# Mutating a minibinder against translation initiation factor IF-3

The target is bacterial translation initiation factor IF-3.

Target sequence: MKTEEVAIKRTLRVNEQIRVPKVRVVGPDGKQIGIMDTRAALRLAEEYNLDLVEVSPNSHPPVCRIMDYGKYRYEQAKKEREARKKQHTFTVKGIRLTPITEDHDFQFKMRHARNFLLEGNKVRITVRLRGREKGRQELGYRMLERALAELADVGSAEGKIEVQEGGQITVTVAPRK

Starting binder: SEEERAENLEMDIIMLTFHMTFAPMTREKVEKEFRKIFEKYGFSEEALQRHLKEFYKEVEEQQ

The two are predicted to dock like this:
């Protein structure tokens, strides 16, 4: 019973599909404009360079809103995809550093990492050690710890810093709730 | 104003119902979303329950 879905079954009318003689019009900002003839409402929507959408056909008179219908549909579909991703998987974005990454490049990469975390993605930060740098694992750890400190307000380490074959030192950062 | 509050409630109800045309919801979620709207504008639980009764009556009649 509580898991049963409720669906609204309506004929959706936009622009010239709206055939009732009068409608109550709501502007793009959500404020009521008034009751008018449908042709006048269509002209008003055209003046805004927007659509007239019959959002409440069962009202008396029907309520129409002036809005960008294509944008609305796109934004609602995007929200649905994002909600489903939160239930199932996160995207993991990669950020690569070296033990000698200069401050300017480091800050640039941390800005990108911050944005990824704010968008709900996990970030995998890797420090690559090359050649004779294998004895410099402590510098790699310090670089990762610096990155974690920079991102502490928006993310937290998921697990421990790991050392991988080939001298890579990696940590994954998850978005902070 | 009280009149502005009622208009905002009406508009949020209309837009939530319009959204349900594209995205069906469980009964539990429907009630949760309508409760958010009623609480946002300071309307009582009694007002919410009256709205839900009318809402489900209309849903059943659309068959």
């Amino acid at each position: 019973m509580k898991t049963e879905e409720v669906a609204i079954k309506r004929t959706l009318r936009v622009n010239e599909q709206i055939r009732v003689p009068k409608v109550r019009v709501v502007g793009p900002d959500g404020k009521q404009i008034g009751i008018m003839d449908t042709r006048a409402a269509l002209r008003l929507a055209e003046e805004y360079n927007l659509d007239l959408v019959e959002v409440s056909p069962n009202s008396h008179p029907p309520v129409c809103r002036i809005m960008d219908y294509g944008k609305y549909r796109y934004e609602q579909a995007k929200k649905e995809r994002e909600a489903r991703k939160k239930q199932h998987t996160f995207t993991v974005k990669g950020i690569r550093l070296t033990p000698i990454t200069e401050d300017h490049d480091f800050q640039f990469k941390m800005r990108h990492a911050r944005n990824f975390l704010l968008e709900g993605n996990k970030v995998r930060i890797t420090v690559r050690l090359r050649g004779r740098e294998k004895g410099r694992q402590e510098l790699g750890y310090r670089m990762l710890e610096r990155a974690l400190a920079e991102l502490a307000d928006v993310g937290s380490a998921e697990g421990k810093i790991e050392v991988q074959e080939g001298g890579q030192i990696t940590v994954t950062v998850a978005p902070r709730k | 104003s009280e009149e502005e509050r009622a208009e905002n409630l009406e508009m949020d109800i209309i837009m939530l119902t319009f959204h349900m045309t594209f995205a069906p919801m469980t009964r539990e979620k429907v009630e949760k979303e309508f409760r958010k709207i009623f609480e946002k504008y300071g309307f009582s639980e009694e007002a919410l329950q009256r709205h839900l009764k009318e809402f489900y009556k209309e849903v059943e009649e659309q068959q």

All structures and binding outcomes here are computed predictions, untested by experiment.

## Arg27→Asp + Phe55→Ser

This pair is predicted to be very harmful relative to the starting binder. Originally, Arg27 in helix 2 shares a backbone hydrogen bond with target Glu4, and Phe55 in helix 3 covers target Val6 and Ile8. The variant cannot be placed reliably. Charge repulsion near Glu4 and lost hydrophobic cover are both plausible causes.

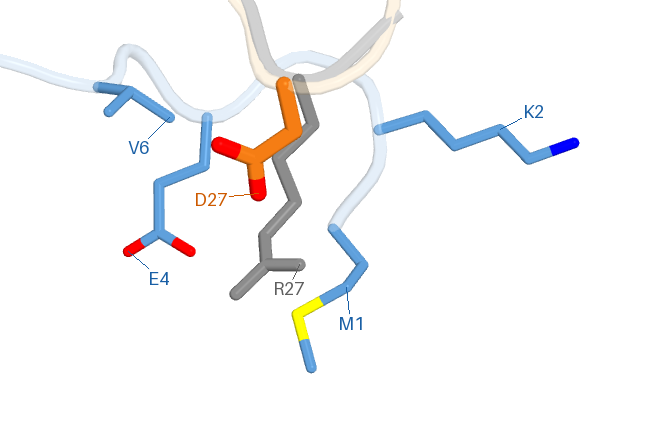
Arg27→Asp overlaid on the earlier pose, with the old side chain gray, the new one orange, and target Lys2, Glu4 and Val6 blue. Here and below, any dashes link polar atoms that lie close in one sampled model; the text goes by what most predictions agree on, which may be fewer bonds.

## Phe18→Leu + Phe55→Tyr

The variant is predicted to be severely damaging. Phe18, on helix 1, normally sits among target Leu12, Val53, Val55 and Tyr72. Leucine may underfill that site, while tyrosine adds a hydroxyl to the ring facing target Val6 and Ile8. No trustworthy complex emerges to test either idea.

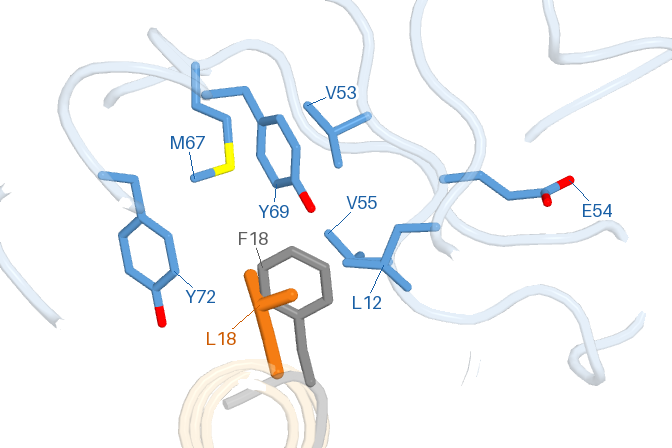
Phe18→Leu among target Leu12, Val53, Val55 and Tyr72.

## Ala23→Phe + Gln62→Ser

Together these mutations are predicted to be beneficial, and the variant becomes the running best. Loop residue Ala23 has no lasting contact, whereas phenylalanine reaches target Gln76, Ala77 and Glu80. Ser62 gives up hydrogen bonds to the backbone of target Ala7 and Lys9, though binder Gln63 now bonds to Ala7. The new packing probably outweighs that loss.

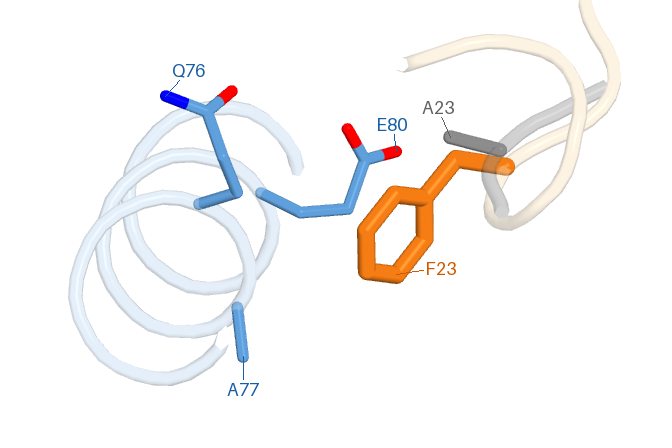
Ala23→Phe beside target Gln76, Ala77 and Glu80.

## Met15→Ala + Met25→Ala

The double alanine variant is predicted to be strongly deleterious. Shortening Met15 removes helix 1 contacts with target Val55 and Tyr72, and binder Met11 loses target Val26. Loop residue 25 keeps its backbone hydrogen bond to target Val6, a bond that needs no side chain, so position 15 is the likelier cause.

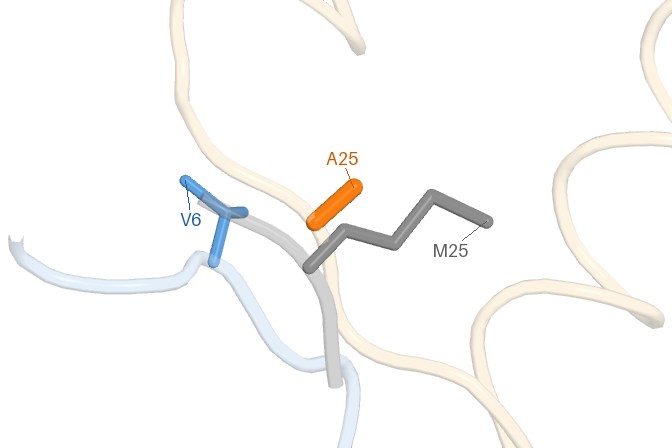
Met25→Ala next to target Val6.

## Phe22→Tyr

Adding this hydroxyl is predicted to be harmful. At the end of helix 1, Tyr22 still touches target Leu12 and Arg73 and gains a hydrogen bond to target Tyr69, but binder Phe18 loses its contact with Tyr69. A new hydrogen bond may not repay disturbed packing.

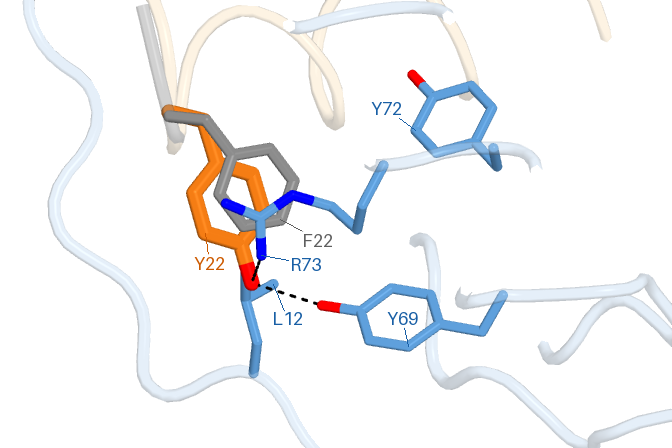
Phe22→Tyr with target Leu12, Tyr69, Tyr72 and Arg73.

## Met11→Asp + Ile14→Trp

These helix 1 mutations are predicted to be highly damaging. In the running best, Met11 rests against target Val26, and Ile14 fits among target Val55, Ser56 and Val63. The variant has no dependable placement. Aspartate would bring charge to a nonpolar contact, and tryptophan may be too bulky for the space isoleucine fills.

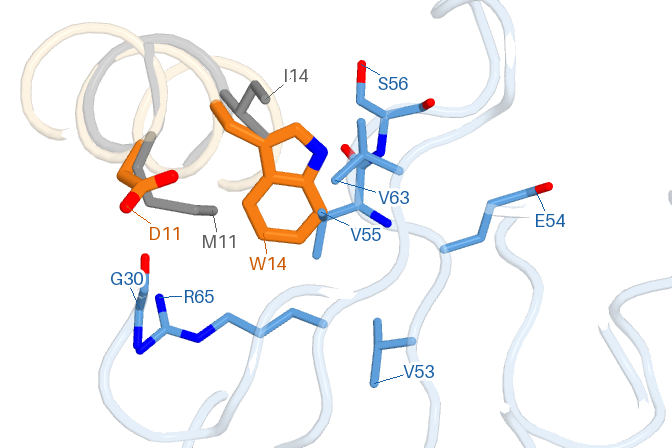
Met11→Asp + Ile14→Trp overlaid on the earlier pose, near target Val55, Ser56, Val63 and Arg65.

## Met15→Pro + Phe55→Gly

The pair is predicted to be severely deleterious. It replaces the side chains that cover target Val55 and Tyr72 on one side and Val6 and Ile8 on the other, and no reliable complex results. Proline interrupts helical hydrogen bonding and glycine loosens helices, so the binder's fold may suffer too.

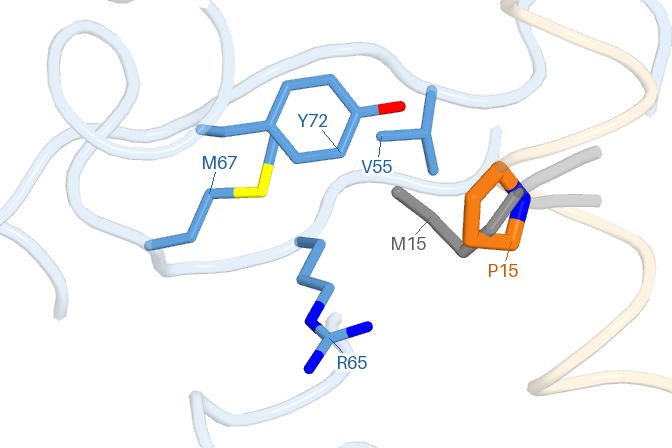
Met15→Pro overlaid on the earlier pose, beside target Val55, Arg65, Met67 and Tyr72.

## Phe22→Trp + Met25→Leu

This combination is predicted to be neutral and is not kept. Trp22 adds target Tyr72 to the existing Leu12 and Arg73 contacts, and Leu25 preserves the backbone bond to target Val6. Elsewhere, binder Met20 gains a backbone bond to target Ile8 while binder Gln63 loses its bond, so the changes may cancel.

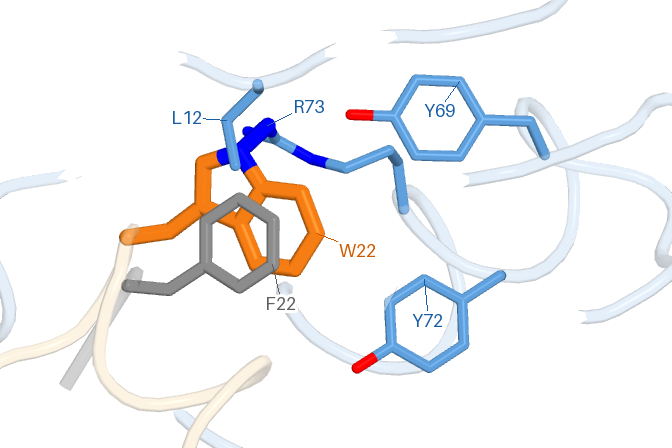
Phe22→Trp with target Leu12, Tyr69, Tyr72 and Arg73.

## Phe23→Met

Methionine in this loop is predicted to be deleterious. Where the ring spans target Gln76, Ala77 and Glu80, the flexible chain retains only Glu80. Because the mutation comes alone, it supports the idea that phenylalanine contributes to the earlier gain.

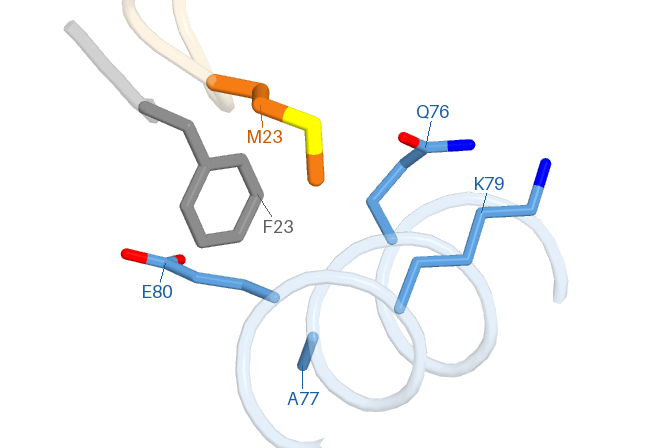
Phe23→Met beside target Gln76, Ala77, Lys79 and Glu80.

## Ile14→Val + Arg27→Leu

The variant is predicted to be harmful. Val14, one carbon shorter, keeps target Val55 and Ser56 but no longer reaches Val63. Leu27 settles against target Val6, which arginine only grazes, while binder Glu10 loses its salt bridge to target Arg24. Underfilling at position 14 is a reasonable suspect, though neither mutation is tested alone.

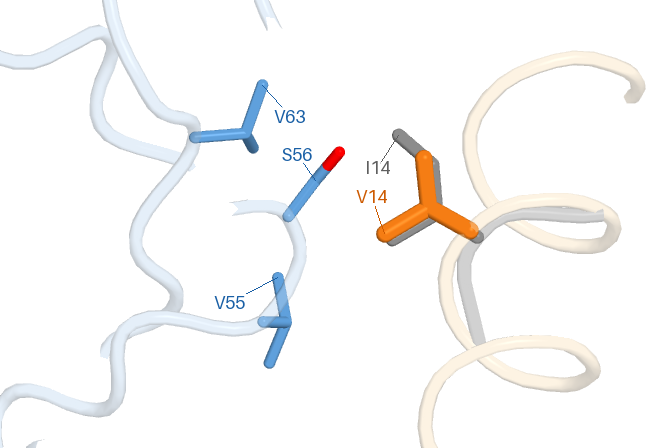
Ile14→Val with target Val55, Ser56 and Val63.

## Phe34→Tyr

This helix 2 mutation is predicted to be advantageous and joins the running best. Neither ring makes lasting contact with the target, so direct contacts do not explain the result. On helix 3, however, binder Glu58 and Val59 now meet target Ile8, and Glu58 forms a salt bridge with target Arg10. The hydroxyl may act indirectly by adjusting how the helices sit.

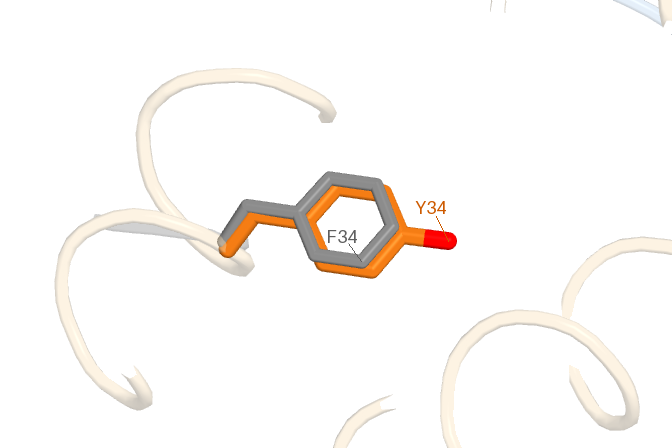
Phe34→Tyr, with no target residue near enough to show.

## Glu7→Leu + Met15→Leu

The two leucines are predicted to be very damaging. Position 7 only skims target Gln32, before and after. Leu15 gives up methionine's contacts with target Val55 and Tyr72 and merely brushes Arg65. Hydrophobicity alone seems insufficient here; methionine's unbranched reach may matter.

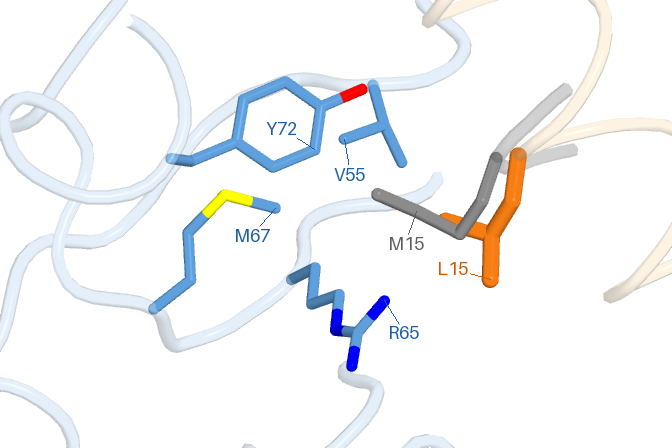
Met15→Leu near target Val55, Arg65, Met67 and Tyr72.

## His19→Ile + Gln63→Tyr

Replacing these polar residues is predicted to be strongly deleterious. His19 on helix 1 lies against target Gln76 and hydrogen-bonds to it, whereas isoleucine only grazes target Tyr72. At the binder's end, Tyr63 loses the bond to the backbone of target Ala7. Either loss could contribute.

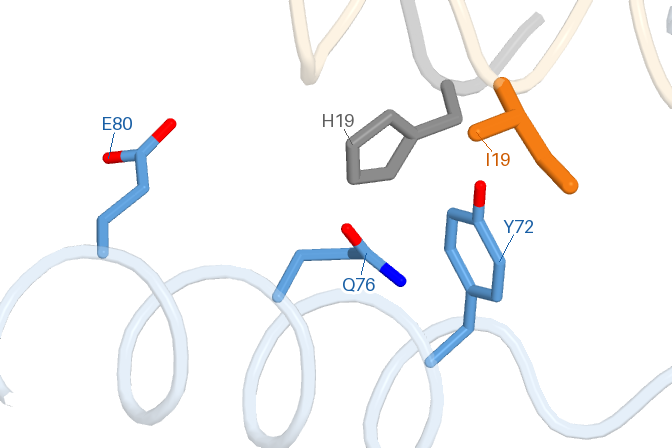
His19→Ile near target Tyr72, Gln76 and Glu80.

## Phe23→Ile

Isoleucine here is predicted to be very harmful. Packing across target Gln76, Ala77 and Glu80 shrinks to a faint touch on Gln76, and binder helix 3 loses contacts with target Ile8 and Lys9. As with methionine, an aliphatic chain apparently cannot replace the broad, flat ring.

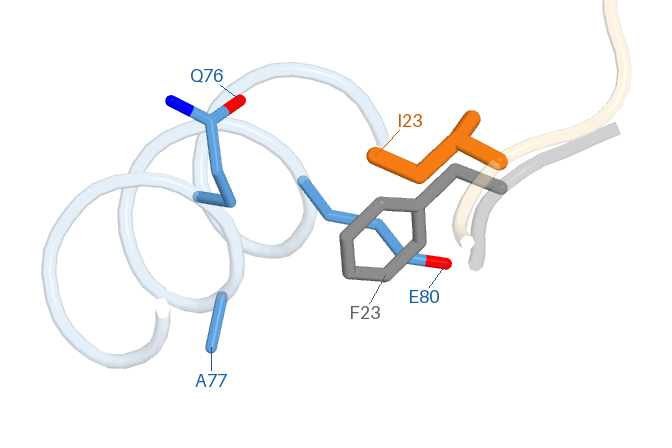
Phe23→Ile beside target Gln76, Ala77 and Glu80.

## Phe22→Leu + Met25→Lys

This pair is predicted to be helpful, and both mutations enter the running best. Leu22 keeps target Leu12 and trades Arg73 for Tyr72. Lys25 retains the backbone bond to target Val6 and adds a salt bridge to target Glu80, although binder Phe55 and Tyr56 lose Val6. The charge pairing and the altered packing may both help.

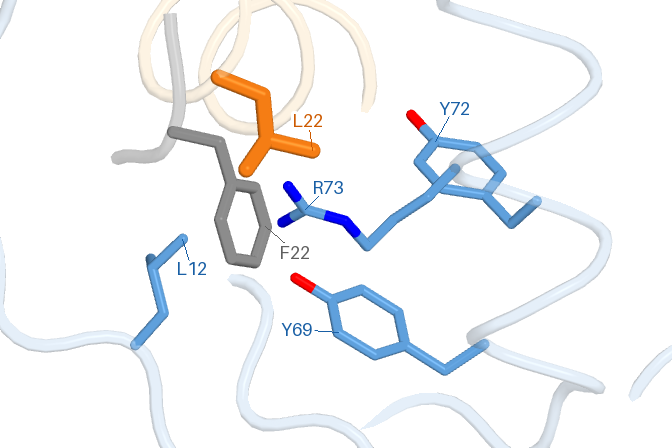
Phe22→Leu with target Leu12, Tyr69, Tyr72 and Arg73.

## Phe18→Tyr + Glu58→Asp

These conservative mutations are predicted to be severely damaging. Tyr18 loses target Val53 and Tyr69 while gaining Met67, perhaps shifting to accommodate its hydroxyl. The shorter Asp58 still touches target Ile8 but loses the salt bridge to target Arg10 and a hydrogen bond to target Asn58. Both sites may depend on precise geometry.

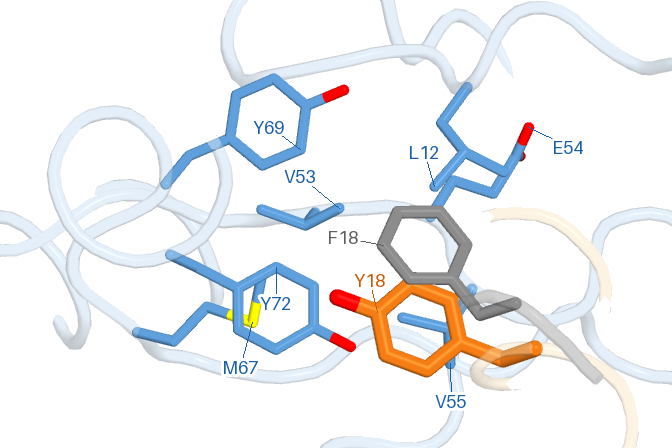
Phe18→Tyr among target Leu12, Val53, Val55, Met67, Tyr69 and Tyr72.

## Met20→Phe + Arg27→Ser

The variant is predicted to be tolerated, leaving the running best unchanged. Either side chain at position 20 only brushes target Ala7. Ser27 loosens arginine's contact with target Val6, while binder Thr21 gains a hydrogen bond to the backbone of target Ile8. Both mutated side chains appear peripheral.

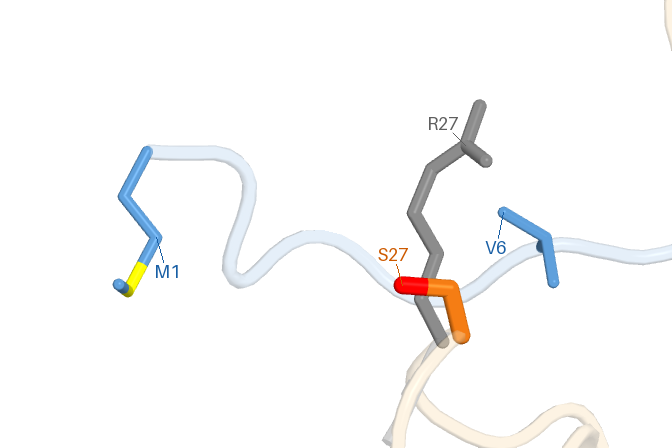
Arg27→Ser near target Met1 and Val6.

## Glu10→Val + Pro24→Lys

This combination is predicted to be highly deleterious. In the running best, Glu10 has no persistent target contact and Pro24 lies against target Ala7; the variant cannot be positioned with confidence. Those modest contacts hardly explain the drop. Proline's rigidity may organize the loop that presents binder Phe23 and Lys25.

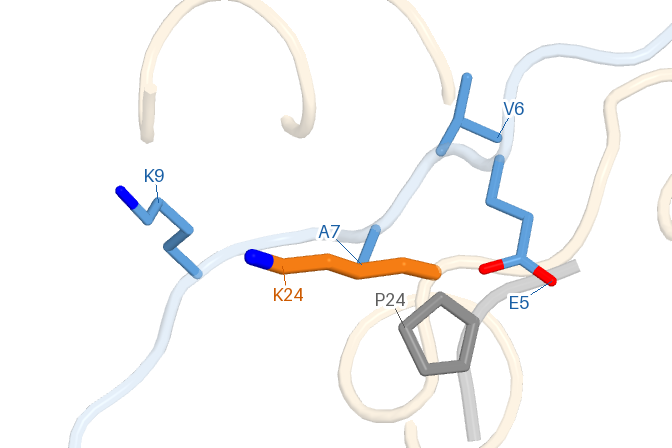
Pro24→Lys overlaid on the earlier pose, near target Glu5, Val6, Ala7 and Lys9.

## Glu10→Asp + Lys25→Gln

These mutations are predicted to be harmless but bring no gain and are not kept. Position 10 still lacks a lasting contact. Gln25 preserves the backbone bond to target Val6 and replaces the salt bridge to target Glu80 with a hydrogen bond, suggesting that an uncharged polar partner suffices.

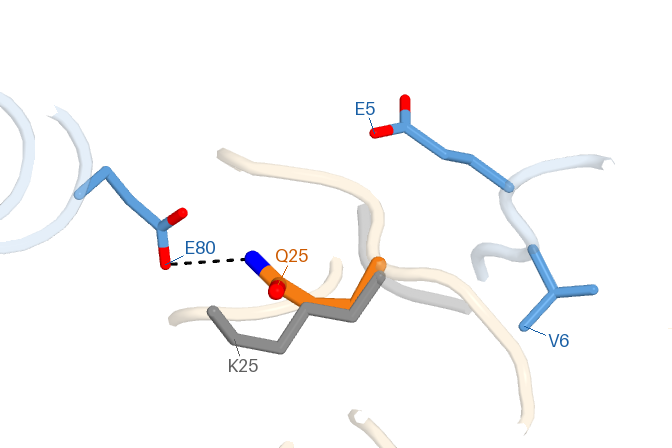
Lys25→Gln with target Glu5, Val6 and Glu80.

## The final design

The overall best carries Phe22→Leu + Ala23→Phe + Met25→Lys + Phe34→Tyr + Gln62→Ser. Together they are predicted to be strongly beneficial relative to the start, and the interface is modelled with confidence.

Final binder: SEEERAENLEMDIIMLTFHMTLFPKTREKVEKEYRKIFEKYGFSEEALQRHLKEFYKEVEESQ

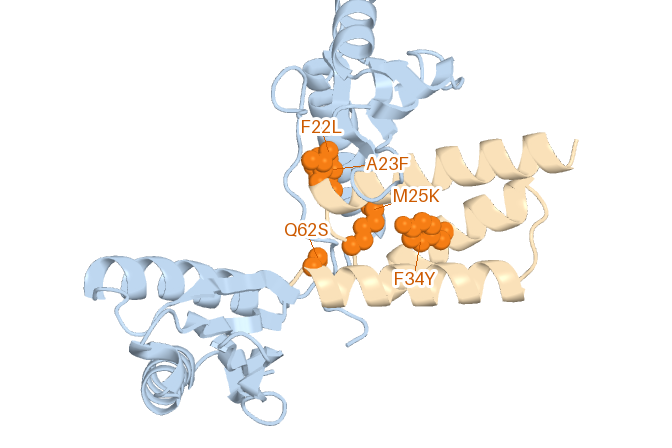
The final complex, with the target pale blue, the binder pale orange and the mutated side chains as orange spheres.

## What IF-3 wants from a binder

The predictions favor a closely fitted hydrophobic face on binder helix 1: Met11 against target Val26, Ile14 reaching target Val63, unbranched Met15 across target Val55 and Tyr72, and Phe18 among target Leu12, Val53, Val55, Tyr69 and Tyr72. Position 22 is more permissive, accepting leucine or tryptophan in the pairs tried, though tyrosine is disfavored.

Around target Gln76 and Glu80, they favor hydrogen-bonding His19, an aromatic ring at position 23, and lysine or glutamine at position 25, whose backbone pairs with target Val6. On helix 3, binder Phe55 and Val59 cover target Ile8, and Glu58 is long enough to reach target Arg10. Binder Tyr34 appears to help indirectly.

The predictions argue against shrinking, overfilling or adding polarity to the helix 1 core, replacing Phe23 with an aliphatic chain, removing Pro24, or putting proline or glycine into the helices. Apart from the Phe23 result, these warnings rest on paired mutations, so the blame for each position remains an inference.